# Mutating a minibinder against the response regulatory domain of DokA

The target is the response regulatory domain of the hybrid signal transduction protein DokA from Dictyostelium discoideum.

Target sequence: YILVAEDNDINIKVVVRQLEKLGYTAIVGINGLKALEIIGSFPICLILLDCQMPQMDGFTCSTILRQIEPTGQRIPIIAMTANDSKDRCFEVGMDDYLSKPVRVDRLQKTLSDWI

Starting binder: NNNEEVHLSEEEVERLLREAKRYLDEMAKILPERKDKYDELFKKALEFAKESSTTFYTLVKVIRKQLERLQ

All structures and outcomes here are computed predictions, and none has been checked by experiment.

## Design 1: L41S/V62M

In the starting binder, our first template, Leu41 on helix 2 rests against target Gln67 and Ile68, and Val62 on helix 3 meets target Leu36. The pair is predicted to diminish binding sharply. The binder cannot be placed reliably; serine probably gives up useful hydrophobic surface, though methionine's extra length may also matter.

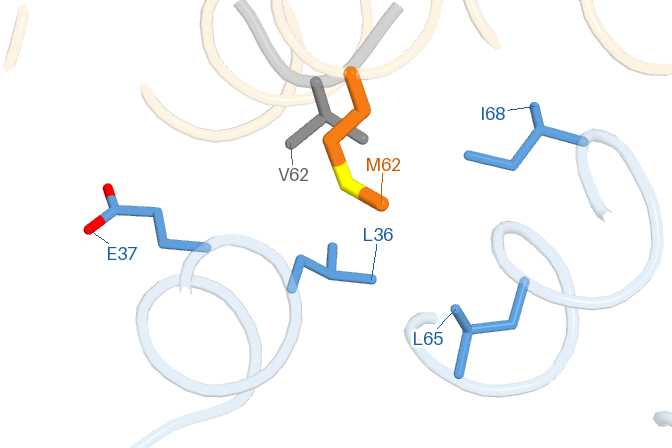
V62M beside target Leu36, Glu37, Leu65 and Ile68, with the old side chain gray, the new one orange and target residues blue. Dashes in these pictures mark polar contacts in a single prediction; the description keeps to bonds found in a majority of the models.

## Design 2: Y38I/L41F

Binder Tyr38 grazes target Gln67 and Ile68, the pair that Leu41 covers. Predicted affinity is far lower, and the binding mode is uncertain. A rigid ring may fit poorly in leucine's place, or losing tyrosine may disturb the helix's packing.

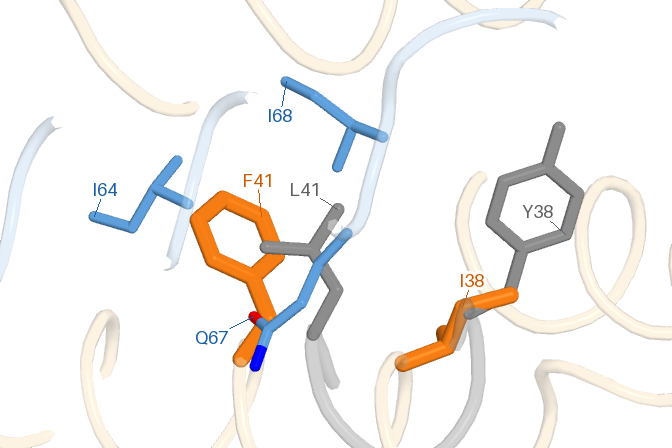
L41F and Y38I near target Ile64, Gln67 and Ile68.

## Design 3: L31W/T58Y

Leu31, in a binder loop, lies against target Pro70, while Thr58 on helix 3 contacts target Leu33 and Glu37. Predicted binding is essentially unchanged, so the template stays.

Trp31 adds target Thr71, and the binder's N-terminus reaches target Ile30, Leu33 and Glu37. However, Tyr58 keeps only Leu33, binder Lys61 loses its salt bridge to Glu37, and binder Phe48 leaves target Ile64. The gains and losses plausibly cancel.

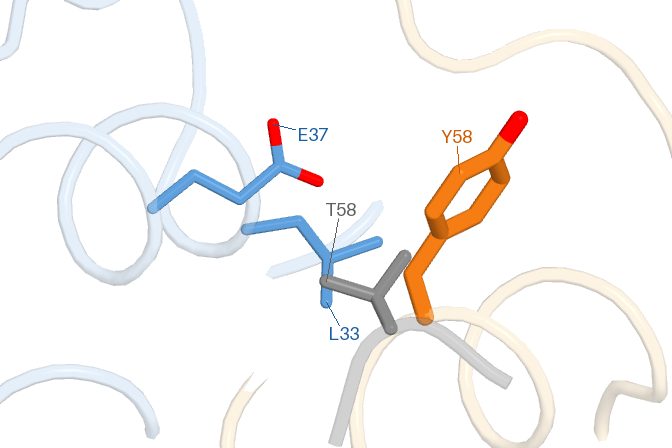
T58Y beside target Leu33 and Glu37.

## Design 4: K44L/F48L

On binder helix 2, Lys44 brushes target Gln67 and Phe48 sits against target Met56 and Ile64. This design underperforms in silico. Its placement is too uncertain for reading contacts, but leucine may be too small to span that hydrophobic patch as the ring does.

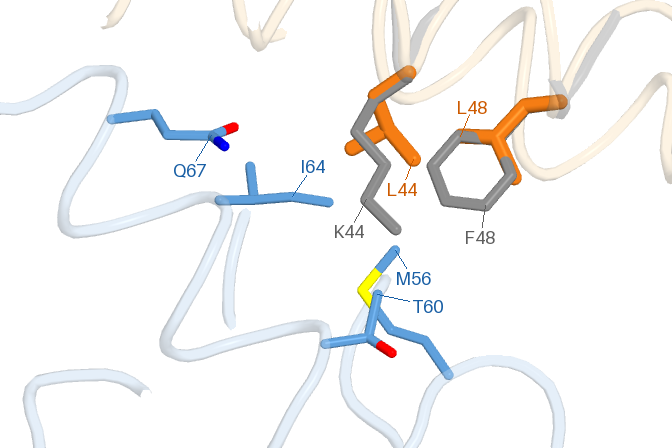
F48L and K44L, overlaid on the template's pose, with target Met56, Thr60, Ile64 and Gln67.

## Design 5: L31E/R34K

Binder Leu31 contacts target Pro70, and Arg34 hydrogen-bonds to the target backbone at Arg66, Gln67 and Glu69. Predicted affinity holds level, and neither mutation is kept. Glu31 trades the proline contact for hydrogen bonds to target Thr71, while Lys34 retains the bonds to Gln67 and Glu69, apparently an even exchange.

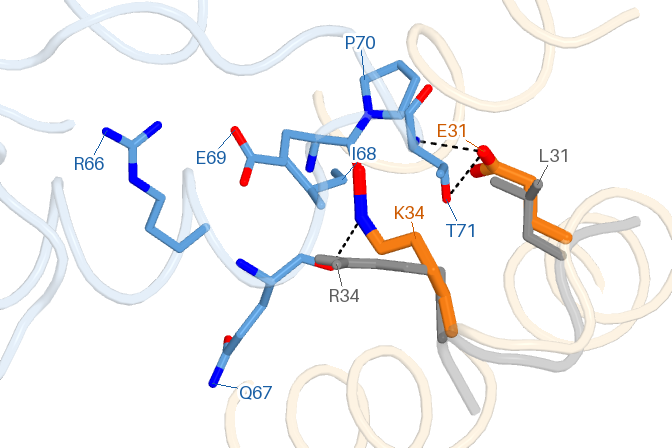
R34K and L31E along target Arg66 through Thr71.

## Design 6: E33S/F48T

Binder Glu33 hydrogen-bonds to target Thr71, and Phe48 covers target Met56 and Ile64. The result is a large predicted loss, without a dependable model of the complex. As in design 4, shrinking Phe48 is a reasonable suspect, although the shorter serine may also miss Thr71.

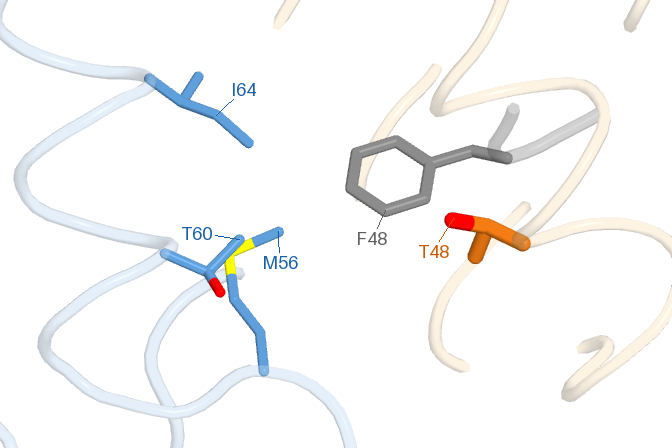
F48T facing target Met56, Thr60 and Ile64.

## Design 7: L41D/T58V

Binder Leu41 leans on target Gln67 and Ile68, and Thr58 on target Leu33 and Glu37. The design underperforms badly in silico and finds no convincing orientation. Valine is close to threonine in size, so the likelier cost is burying aspartate's charge against Ile68.

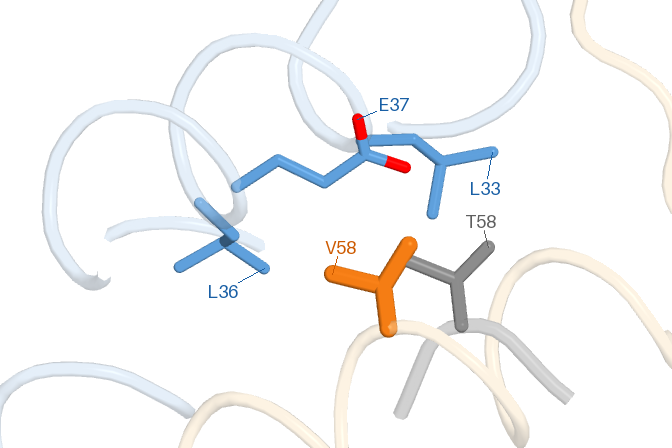
T58V near target Leu33, Leu36 and Glu37.

## Design 8: L31E/Q66K

Binder Leu31 and Gln66 both touch target Pro70, and Gln66 also meets target Ile68. Together the mutations are predicted to diminish binding.

Lys66 adds a hydrogen bond to the Ile68 backbone and binder Leu59 reaches target Ile64, but Glu31 only skims target Thr71. Both mutated positions leave Pro70, binder Leu41 leaves Ile68, and binder Arg69 loses its backbone bond to target Ile39. The new contacts seem insufficient compensation.

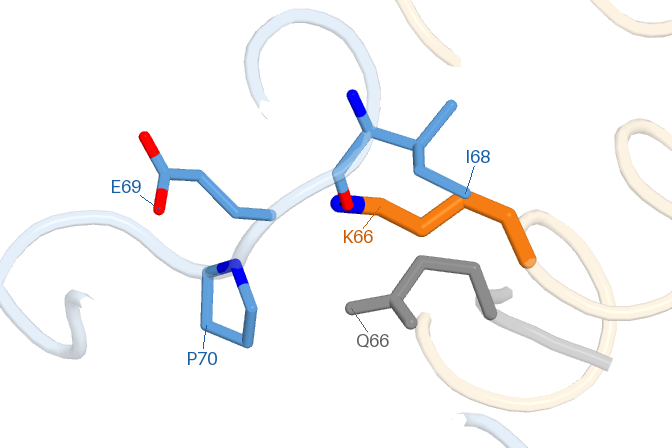
Q66K beside target Ile68, Glu69 and Pro70.

## Design 9: H7Y/L31D

Both positions lie in binder loops: His7 has no consistent target partner, and Leu31 rests on target Pro70. Predicted affinity is higher, and this becomes the template.

Asp31 hydrogen-bonds to the backbone and side chain of target Thr71, while Tyr7 makes no lasting contact. A short carboxylate may suit this exposed loop. Still, glutamate makes similar bonds in design 5 without a net gain, so an indirect contribution from Tyr7 remains possible.

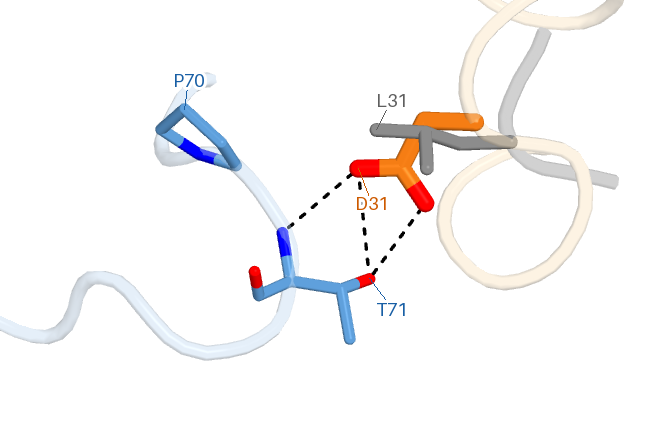
L31D next to target Pro70 and Thr71.

## Design 10: N2P/R34K/K37D/V62I

In the new template, Asn2 grazes target Gln55, and Arg34 bonds to the target backbone at Arg66, Gln67 and Glu69, also forming a salt bridge with Glu69. Binder Lys37 contacts Gln67, and Val62 meets target Leu36 and Glu37. The combination is predicted to boost binding, and all four mutations join the template.

Lys34 keeps the backbone bonds without the salt bridge, Asp37 and Ile62 keep their predecessors' partners, and Pro2 has none. Binder Arg69 loses its bond to target Ile39. Isoleucine may fill the space by Leu36 more snugly, but the contacts do not clearly explain the gain.

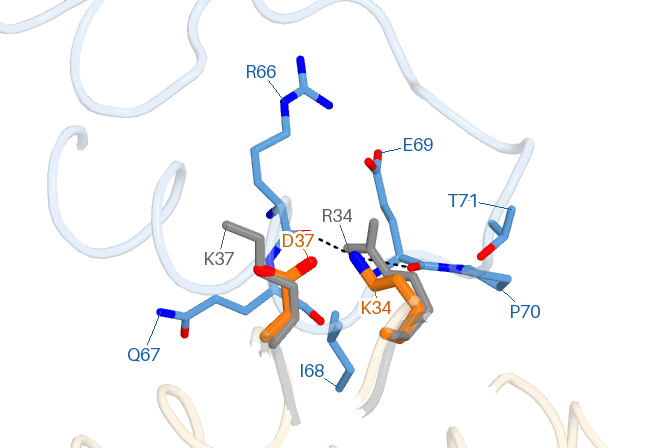
R34K and K37D along target Arg66 through Thr71.

## Design 11: P2H/M27V

Binder Pro2 makes no regular contact, and Met27 on helix 1 only brushes target Ile68. A large predicted loss follows. Neither new residue engages the target, yet binder Leu41 loses target Ile64 and Ile62 loses target Glu37. Perhaps the short, branched valine, a weaker helix former, alters how the interface helices are supported.

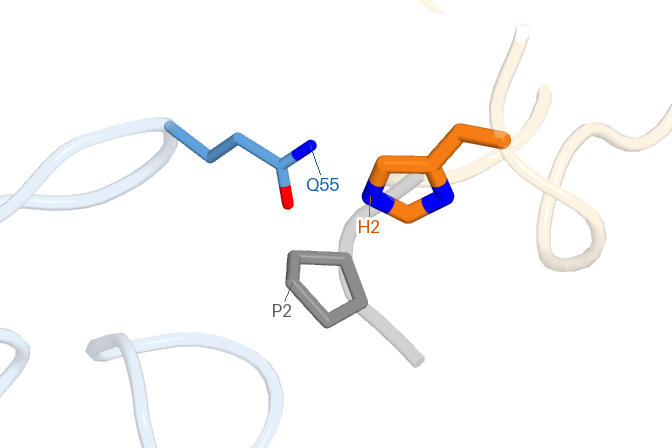
P2H near target Gln55, with the old binder overlaid on the new pose.

## Design 12: E33K/L41P/L59F/K65L

Binder Leu41 now nestles among target Ile64, Gln67 and Ile68, and Lys65 hydrogen-bonds to target Ser41. Binder Glu33 and Leu59 lightly touch target Thr71 and Ile64, respectively. Predicted affinity is much lower, with no trustworthy docking. Proline probably distorts helix 2 at a central contact, though the other mutations could share the blame.

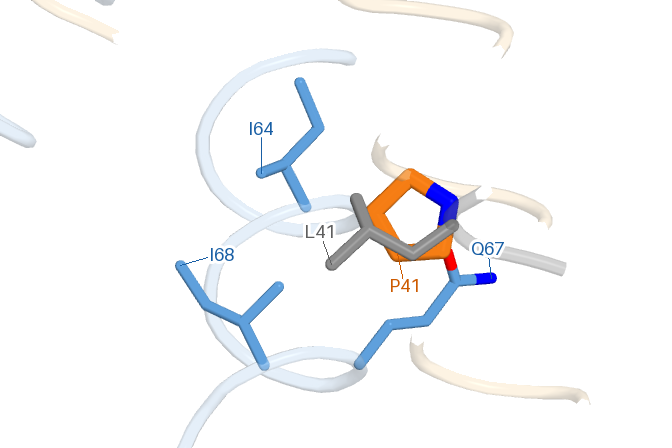
L41P facing target Ile64, Gln67 and Ile68.

## Design 13: E33V/D37N/E40W/K65G

Binder Asp37 contacts target Gln67, which Glu40 only skims; Glu33 grazes target Thr71, and Lys65 bonds to target Ser41. In silico, this design underperforms by a wide margin.

Trp40 spreads over target Thr63, Ile64 and Gln67, Asn37 bonds to Gln67, and binder Arg69 bonds to the backbone of target Gly40, while Val33 stays peripheral. But the Ser41 bond disappears, binder Leu41 loses Ile64, and Ile62 loses target Glu37. Glycine may loosen helix 3, or tryptophan may displace existing packing.

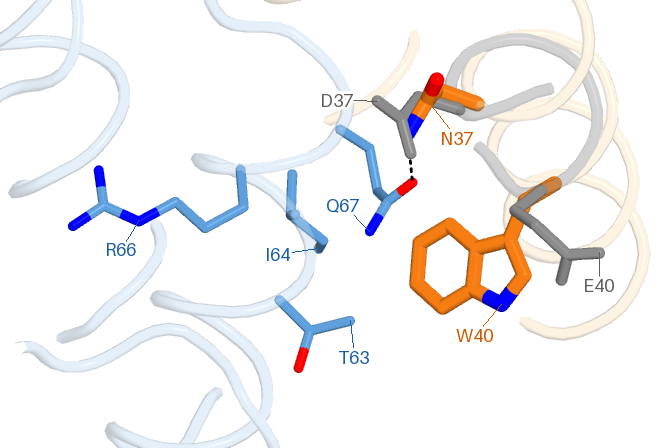
D37N and E40W with target Thr63, Ile64, Arg66 and Gln67.

## Design 14: P2Y/F48L/T58K/R69I

Binder Phe48 covers target Met56 and Ile64, and Thr58 meets target Leu33 and Glu37. Binder Arg69 brushes target Ile39 and Gly40, and Pro2 has no partner. The set gives a predicted loss.

Tyr2, Leu59 and Ile69 pick up target Ile30, Ile64 and Gly40, respectively. However, Leu48 has no stable contact, Lys58 keeps only Leu33, and binder Lys65 loses target Ser41. This again suggests that position 48 needs the ring's reach.

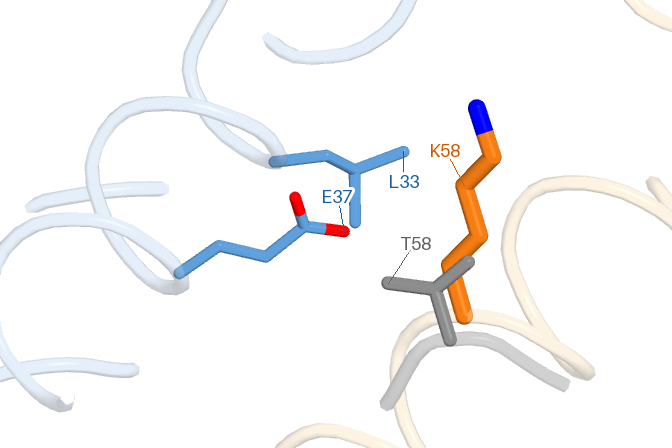
T58K beside target Leu33 and Glu37.

## Design 15: K34R/K44T

Binder Lys34 bonds to the target backbone at Arg66, Gln67 and Glu69, and Lys44 lies against target Ile64. Predicted affinity is lower. Arg34 regains the Glu69 salt bridge but drops the Gln67 bond, and Thr44 scarcely reaches Ile64. The salt bridge apparently does not cover those losses.

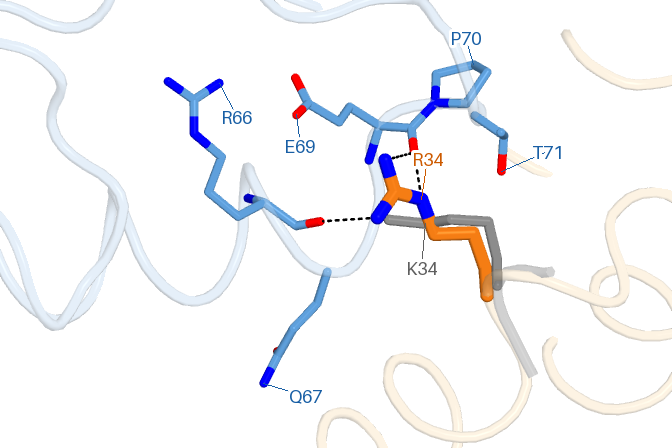
K34R with target Arg66, Gln67, Glu69, Pro70 and Thr71.

## Design 16: D37K/K44T

Binder Asp37 rests against target Gln67, and Lys44 against target Ile64. Predicted binding is about the same, and the template stands. Lys37 still meets Gln67, so charge there seems unimportant, and Thr44 only grazes Ile64 and Gln67. Tolerance of K44T here points toward K34R as the cost in design 15, though neither is tested alone.

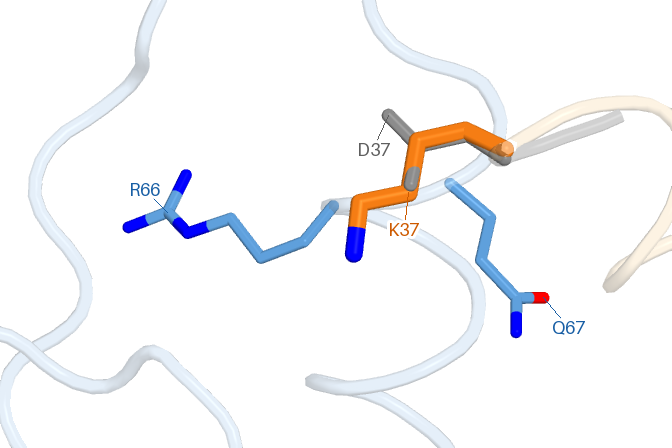
D37K near target Arg66 and Gln67.

## What the predictions favor

The best is design 10, which carries N2P/H7Y/L31D/R34K/K37D/V62I and far outperforms the starting binder in silico.

Final sequence: NPNEEVYLSEEEVERLLREAKRYLDEMAKIDPEKKDDYDELFKKALEFAKESSTTFYTLVKIIRKQLERLQ

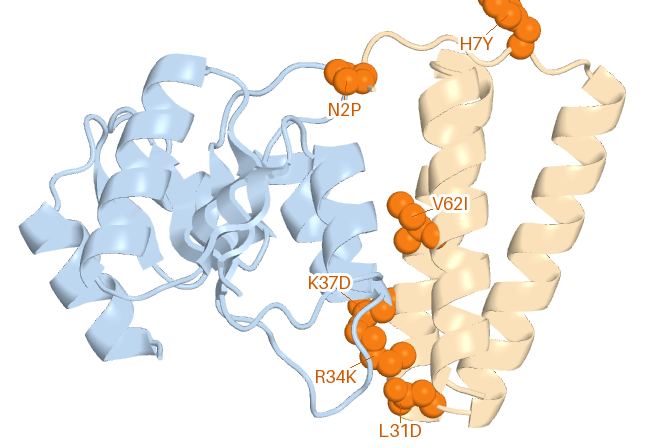
The final complex, with the target pale blue, the binder pale orange and side chains that differ from the start as orange spheres.

The predictions favor a hydrophobic center on binder helix 2: Leu41 against target Ile64, Gln67 and Ile68, and aromatic Phe48 against target Met56 and Ile64. On helix 3, compact, branched Thr58 and Ile62 cover target Leu33, Leu36 and Glu37, while Gln66 and Leu70 meet target Ile68 and Pro70.

Around that center, they favor hydrogen-bonding side chains: binder Asp31 for target Thr71, Lys34 for the target backbone at Arg66, Gln67 and Glu69, and Lys65 for target Ser41. Binder position 37 appears to accept either charge.

Because mutations always come in groups, individual roles remain inferences. Even so, every design that replaces binder Leu41, Phe48, Met27 or Lys65 shows a predicted loss. The predictions also argue against proline or glycine within the interface helices, and against bulky additions that gain contacts at the expense of existing packing.